Biochemist: The target is a bacterial PIN domain-containing protein: MKSVYLIDSVILIDHLNGIKEATDWLLKNSERSVISVISRAEILAGIDQIDLKSTRLFLNTFQCYSIDEKIADKAAELRKKFRWKLPDAFQAAFAELNKISLVTRNTKDFRPEKHAFVFIPYTL

The starting antibody Fv, numbered sequentially along each chain, is: VH: QVHLQQSGAELMKPGASVKISCKATGYTYTNGVTEWVKQRPGHGLEWLGEIETSNGAAHYNEKFKGKATFTTDTSSNTAYMQLSSLTSEDSAVYYCSRVNVLRGYYYWGQGTSVTVSS VL: DIVMTQATPSIPVTPGESVSISCRSNKSLENFRFFGHMYWFLQRPGQSPRLLIFRVDARASGVPDRFSGSGSGTAFTLRISRVEAADVGIYFCLQTVQEPDTFGAGTKLELK

Modelled complex:
Amino acid sequence: MKSVYLIDSVILIDHLNGIKEATDWLLKNSERSVISVISRAEILAGIDQIDLKSTRLFLNTFQCYSIDEKIADKAAELRKKFRWKLPDAFQAAFAELNKISLVTRNTKDFRPEKHAFVFIPYTL
Amino acid sequence: QVHLQQSGAELMKPGASVKISCKATGYTYTNGVTEWVKQRPGHGLEWLGEIETSNGAAHYNEKFKGKATFTTDTSSNTAYMQLSSLTSEDSAVYYCSRVNVLRGYYYWGQGTSVTVSS
Amino acid sequence: DIVMTQATPSIPVTPGESVSISCRSNKSLENFRFFGHMYWFLQRPGQSPRLLIFRVDARASGVPDRFSGSGSGTAFTLRISRVEAADVGIYFCLQTVQEPDTFGAGTKLELK
Repeated sequence: MKSVYLIDSVILIDHLNGIKEATDWLLKNSERSVISVISRAEILAGIDQIDLKSTRLFLNTFQCYSIDEKIADKAAELRKKFRWKLPDAFQAAFAELNKISLVTRNTKDFRPEKHAFVFIPYTL
Repeated sequence: QVHLQQSGAELMKPGASVKISCKATGYTYTNGVTEWVKQRPGHGLEWLGEIETSNGAAHYNEKFKGKATFTTDTSSNTAYMQLSSLTSEDSAVYYCSRVNVLRGYYYWGQGTSVTVSS
Repeated sequence: DIVMTQATPSIPVTPGESVSISCRSNKSLENFRFFGHMYWFLQRPGQSPRLLIFRVDARASGVPDRFSGSGSGTAFTLRISRVEAADVGIYFCLQTVQEPDTFGAGTKLELK
């Protein structure tokens, strides 16, 4: 079994904005990919009503991780330690507690040389 | 492979209600939606709506709101559709399907015939 | 609602011929945000529909390579090369870009 990937919101947004690199990566890796409720909320909050059906169908192709108290406590710890915004701290908490890679382009907060869970799938 | 087994044919009287089941079996089942589709002779296929597997949210074709009601039972991997206040216009074959649009899975049940006699 | 039109209700064919089946929408289905939610199905007599093509042009598992899909915007085509007797039945297109999901009325492929 290959590694499991946690897809950060930025990769989903890139795809929804027509960025070919994101689409190609998702098509290749989708069977090993999950999302979190953080990303589901961010995507749905930012989408127009006319696109809601297609967006729900897209998001429903992924298993979606929910927040529990263990994730929340870890996110609080990471936010204190690294000063990440709370949504980013949750994404990191999901990756660390599930021992999976966070797939993102957010290199300002998530530097792969500092955080082993970070995976950068493409550059733009 | 997912296999969808629907409940058997129903002969109903006008005004009654009927509940059709759609049980998913087999190995690994991916996230997606369960859709319901109506087929009458000479009328093609009509989408009734769908229910999301992960959260139970139902989305109805406005034409069938009030006629069809979707539920799901995750413990038995079974989706249900209830048709209410049956008329002869409800006589049709009803299909369930399970869809994953990213991965290209589209599985259909065998169909359930509903006949409403006067 | 998006209307899917299959203008040709029936196409007679001889085995070995190639055939094209058309489907048109009254609104553009082009949406760079999603994987082209346009499908083709075959329904043989007495059977459930079977997926042939998803995302406009992707063949479903187990579908022979003589089936291909193409199109964009409002115009879509299913091509069947070297038609076989087993290909007879009714072919439907489907869009899932905007609710309600809508099917074309179907195109029957029948032997001459």

Structural biologist: All structures and binding effects here are computed, not measured.

Biochemist: Do light-chain E99Q and D101Y leave binding intact?

Structural biologist: No, they are predicted to impair it. In CDR-L3, Glu99 forms salt bridges with target Lys53 and Arg56, and Asp101 with Lys53. Removing both charges probably costs an anchor, though the variant cannot be placed reliably.

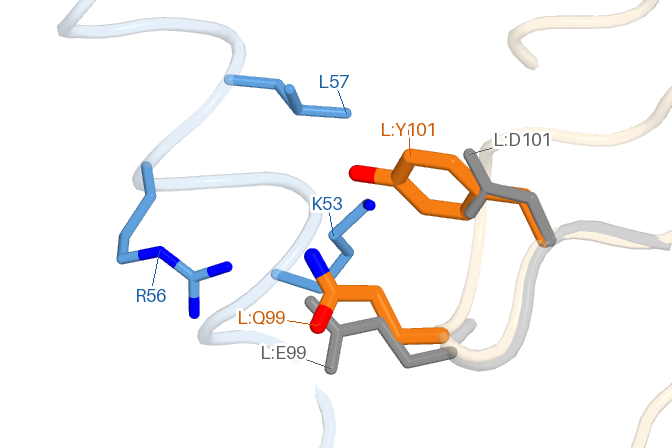
Light-chain E99Q and D101Y overlaid on the earlier pose near Lys53, Arg56 and Leu57, with old side chains gray, new ones orange and target residues blue. Only one of the repeated predictions is pictured each time, with dashes for its possible hydrogen bonds; the text follows the consensus of the predictions, so the two can differ.

Biochemist: Do heavy-chain V101Q and L102K make the antibody stickier?

Structural biologist: No, less sticky in the prediction, with an uncertain pose. In CDR-H3, Val101 rests on target Leu57, and Leu102 on Thr61 and Phe62. Polar replacements may suit this greasy patch poorly.

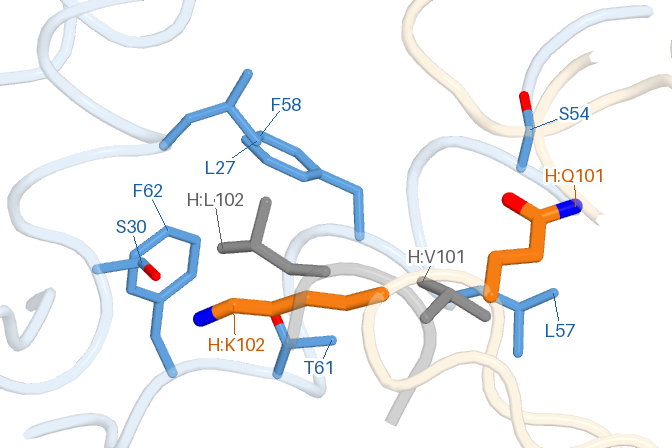
Heavy-chain V101Q and L102K near target Leu57, Thr61 and Phe62.

Biochemist: Where do heavy-chain G32P and V101F land relative to the parent sequence?

Structural biologist: Below it, as modelled, with no dependable pose. Gly32 in CDR-H1 only grazes target Asn60. Proline could restrict that loop, or phenylalanine could crowd target Leu57.

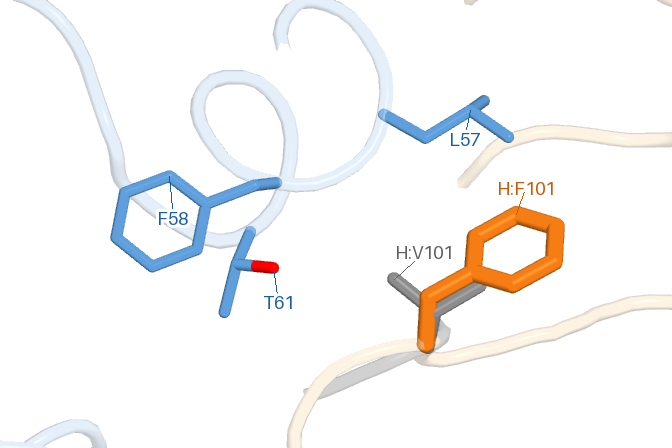
Heavy-chain V101F near target Leu57, Phe58 and Thr61.

Biochemist: Before I order heavy-chain V33L with L102F, does the pair hurt binding?

Structural biologist: Yes, predicted binding suffers. Val33 contacts target Leu57, and Leu102 contacts Thr61 and Phe62. Both stay hydrophobic but grow, so bulk may be the problem, although the pose is too uncertain to tell.

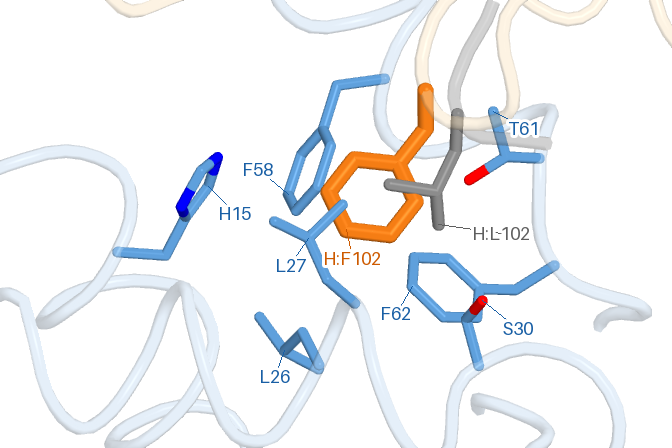
Heavy-chain L102F near target Leu27, Thr61 and Phe62.

Biochemist: What is the expected effect of heavy-chain N31I with light-chain V97K?

Structural biologist: They are expected to enhance binding, and become part of the parent sequence. Heavy-chain position 31 trades a hydrogen bond to the target's Phe62 backbone for packing against Thr61 and Gln63. Light-chain position 97 loses its backbone hydrogen bond to target Ser54 and only brushes Lys53 and Ser54. Heavy-chain Glu52 also gains contact with target Asn60. The added packing may outweigh the lost bonds, but neither replacement is isolated.

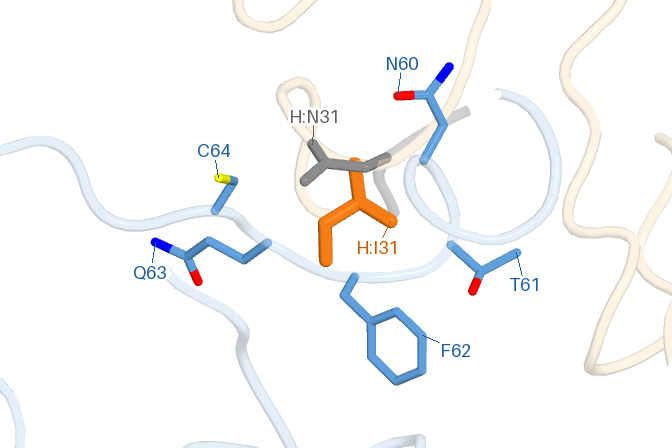
Heavy-chain N31I near target Thr61, Phe62 and Gln63.

Biochemist: Does binding survive heavy-chain L102F with R103Y?

Structural biologist: No, it is predicted to be severely impaired, and no clear pose emerges. Leu102 now nestles among target Leu27, Ser30, Thr61 and Phe62, while Arg103 hydrogen-bonds to the Leu27 backbone and pairs with Glu31. Two rings may overfill the site, and tyrosine cannot keep that salt bridge.

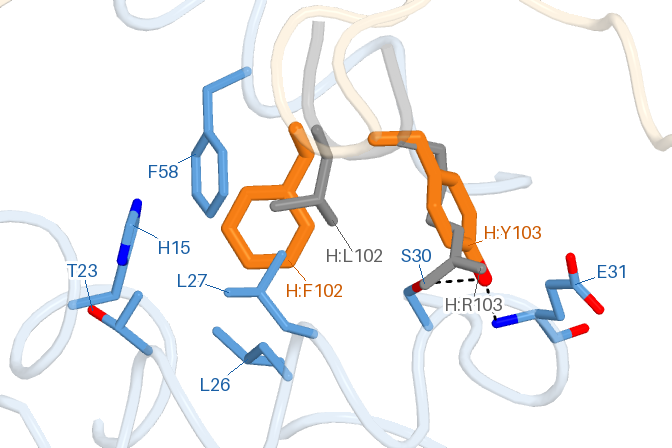
Heavy-chain L102F and R103Y near target Leu27, Ser30 and Glu31.

Biochemist: Is the antibody stickier with heavy-chain I31H and G32S?

Structural biologist: No, it is modelled as far less sticky, without a trustworthy pose. Ile31 lies against target Thr61 and Gln63, and Gly32 now makes a backbone-to-backbone hydrogen bond with Asn60. Histidine may pack less well, or serine may disturb that close approach.

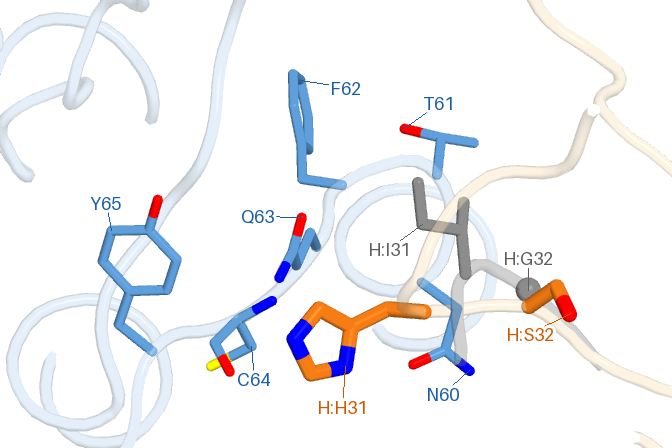
Heavy-chain I31H and G32S overlaid on the earlier pose near target Asn60, Thr61 and Gln63.

Biochemist: Where do light-chain F35L and E99D fall against the parent sequence?

Structural biologist: On par in the prediction, so neither is kept. Leu35 in CDR-L1 touches target Phe58 as phenylalanine does. The shorter Asp99 keeps the salt bridge with target Lys53 but loses the one with Arg56, suggesting some latitude while the charge remains.

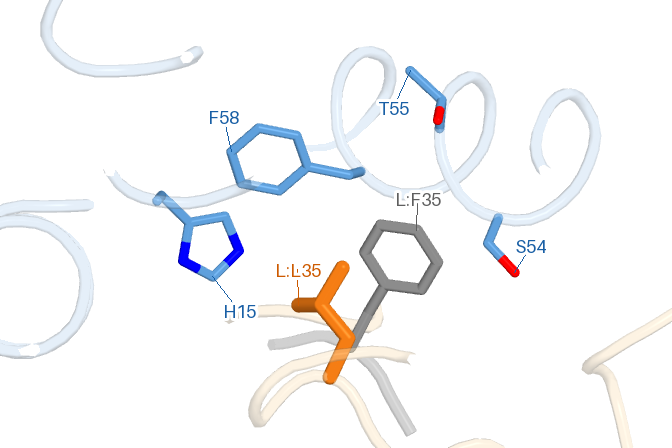
Light-chain F35L near target His15, Ser54 and Phe58.

Biochemist: Would ordering light-chain F35L with T96L cost me binding?

Structural biologist: No, the pair is predicted to help, and both join the parent sequence. Leu35 reaches target Leu16 and Ser54 as well as Phe58. Thr96 barely meets target Lys53 and Leu57, whereas Leu96 packs against Leu57, plausibly a better hydrophobic match. Heavy-chain Arg103 gains a hydrogen bond to target Ser30, while heavy-chain Leu102 leaves Ser30 and light-chain Glu99 loses its Lys53 salt bridge. The gain belongs to the pair.

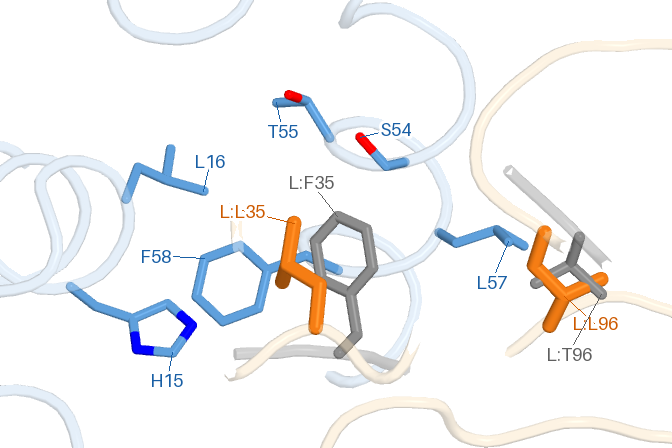
Light-chain F35L and T96L near target Leu16, Leu57 and Phe58.

Biochemist: What should I expect from light-chain L35R and E99K?

Structural biologist: Expect greatly diminished binding. Arg35 gives up leucine's contacts with target Leu16, Ser54 and Phe58. Lys99 loses the salt bridge to target Arg56 and barely reaches Lys53, and heavy-chain Glu52 stops packing on Arg56. Lost hydrophobic contact and charge repulsion could both contribute.

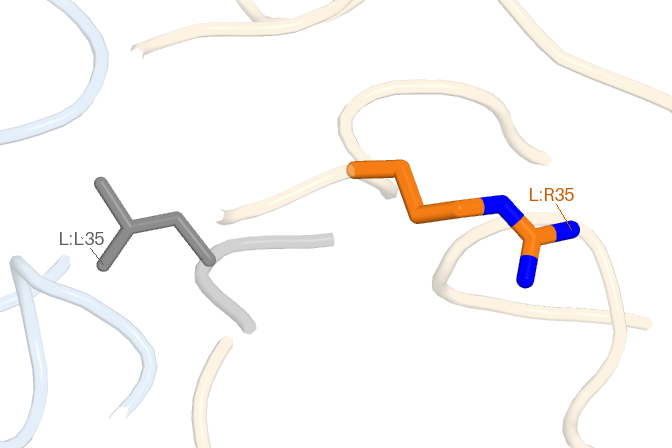
Light-chain L35R, with the old binder overlaid on the new pose and no target residue near enough to draw.

Biochemist: Do heavy-chain E52H and V99S preserve binding?

Structural biologist: No, they are predicted to weaken it. Glu52 in CDR-H2 bridges target Arg40 and Arg56, whereas histidine only hydrogen-bonds to Asn60. Ser99 loses valine's faint contact with target Leu57. Light-chain Glu99 regains its salt bridge with target Lys53, apparently too little to compensate.

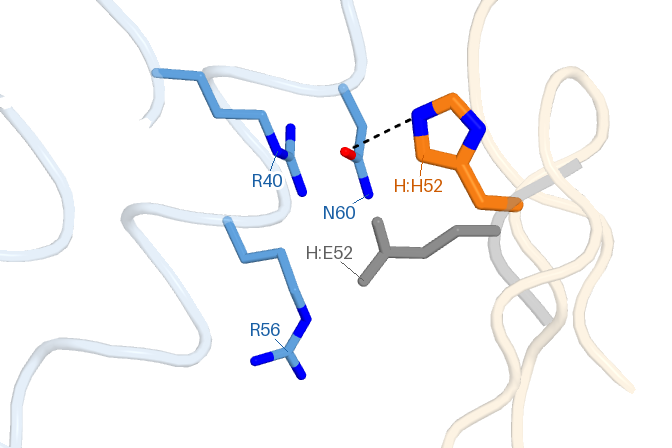
Heavy-chain E52H near target Arg40, Arg56 and Asn60.

Biochemist: Do heavy-chain I31V and light-chain R55T add stickiness?

Structural biologist: No, they are computed as about equally sticky and are not adopted. Val31 covers target Thr61, Phe62 and Gln63 just as isoleucine does. Position 55 in CDR-L2 loses only a marginal contact with target Leu27. Heavy-chain Glu52 packs less on target Arg56, without evident cost.

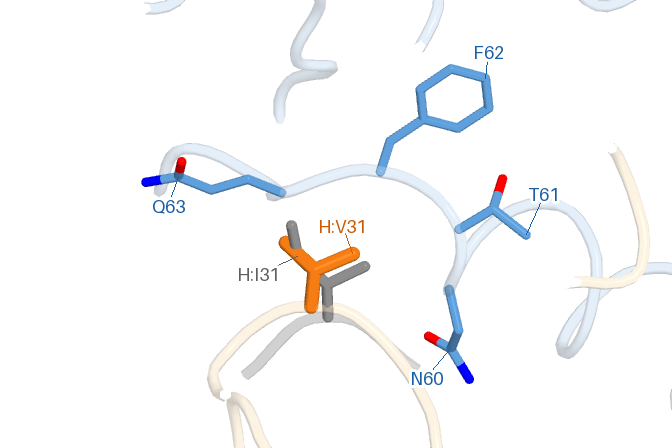
Heavy-chain I31V near target Thr61, Phe62 and Gln63.

Biochemist: How do light-chain F32L and F34W compare with the parent sequence?

Structural biologist: Level with it, as modelled, so it stays unchanged. Position 32 exchanges packing on target Asp51 for a glancing contact with Thr55. Trp34 keeps target His15 but loses Thr23. The contacts don't explain why these losses are tolerated.

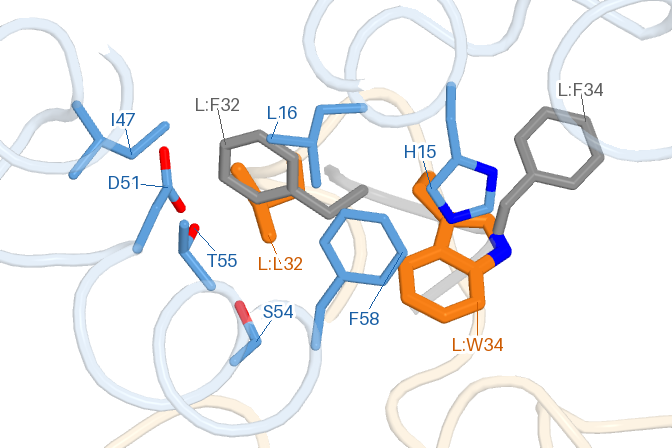
Light-chain F32L and F34W near target His15, Asp51 and Thr55, with the old binder overlaid on the new pose.

Biochemist: Before heavy-chain V33L with light-chain R55Y goes on the order sheet, does it hurt binding?

Structural biologist: Yes, binding is expected to suffer. Heavy-chain position 33 shifts from target Asn60 to Leu57, and neighbouring Ile31 loses target Thr61. Light-chain Tyr55 makes no lasting contact, where arginine grazes target Leu27. The larger leucine may displace CDR-H1, though it is never tried alone.

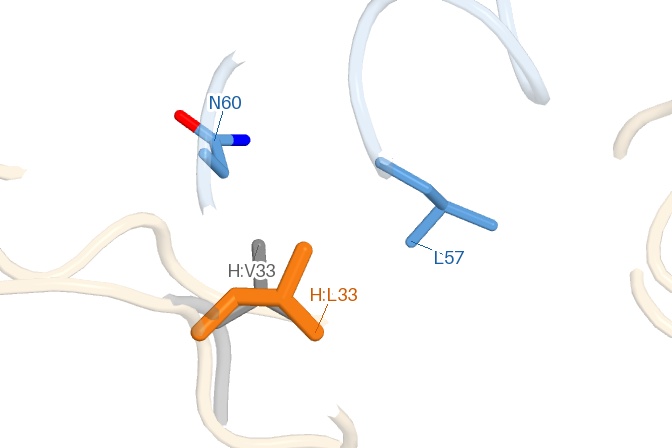
Heavy-chain V33L near target Leu57 and Asn60.

Biochemist: What effect is expected from light-chain R33P and F34G?

Structural biologist: Enhanced binding is expected, and both are kept. Arg33 has no stable target contact by this step, while proline packs against Leu16 and Asp51. Gly34 gives up the ring's contacts with target His15 and Thr23 but forms a backbone-to-backbone hydrogen bond with Leu16. Light-chain Leu35 gains target His15, heavy-chain Leu102 regains Ser30, and heavy-chain Glu52 hydrogen-bonds to Asn60. Together, proline and glycine may let CDR-L1 settle closer.

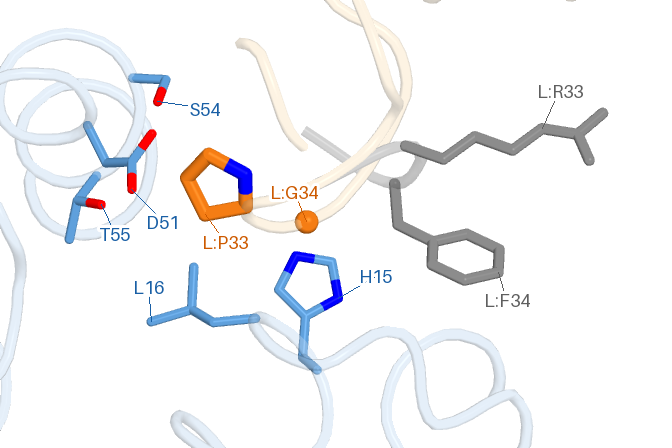
Light-chain R33P and F34G near target His15, Leu16 and Asp51, with the old binder overlaid on the new pose.

Biochemist: Which design is best overall?

Structural biologist: That one, predicted to be far better than the start, with a confidently modelled interface. It carries heavy-chain N31I and light-chain R33P, F34G, F35L, T96L and V97K: VH: QVHLQQSGAELMKPGASVKISCKATGYTYTIGVTEWVKQRPGHGLEWLGEIETSNGAAHYNEKFKGKATFTTDTSSNTAYMQLSSLTSEDSAVYYCSRVNVLRGYYYWGQGTSVTVSS VL: DIVMTQATPSIPVTPGESVSISCRSNKSLENFPGLGHMYWFLQRPGQSPRLLIFRVDARASGVPDRFSGSGSGTAFTLRISRVEAADVGIYFCLQLKQEPDTFGAGTKLELK

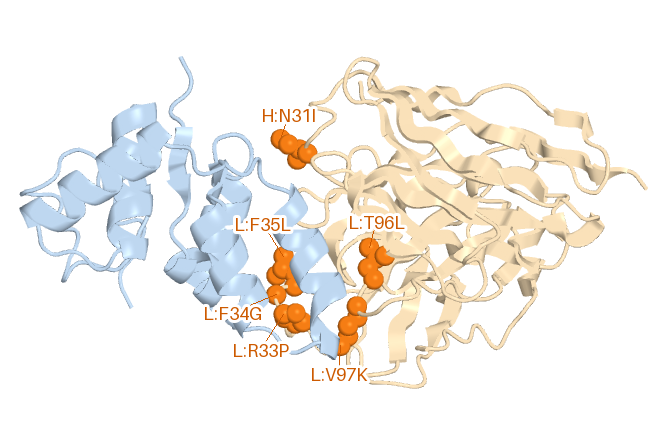
The final complex, with the target pale blue, the binder pale orange and changed side chains as orange spheres.

Biochemist: So what does this target want from a binder?

Structural biologist: The predictions favor acidic side chains at heavy-chain 50 and 52 and light-chain 99 and 101, facing target Arg40, Lys53 and Arg56. They favor moderately sized aliphatic residues on the surface around target Leu57, Phe58, Thr61 and Phe62: heavy-chain Ile31 or Val31, Val33, Val101 and Leu102, and light-chain Leu96. Heavy-chain Arg103 meets target Ser30 and Glu31, and light-chain Pro33 and Leu35 cover Leu16 and His15. Glycines at heavy-chain 32 and light-chain 34 make backbone hydrogen bonds to target Asn60 and Leu16.

Every step changes two residues, so individual roles are inferred. Still, the predictions argue against removing or reversing the acidic charges, putting polar groups on the hydrophobic contacts, or enlarging heavy-chain 32, 33, 101 and 102.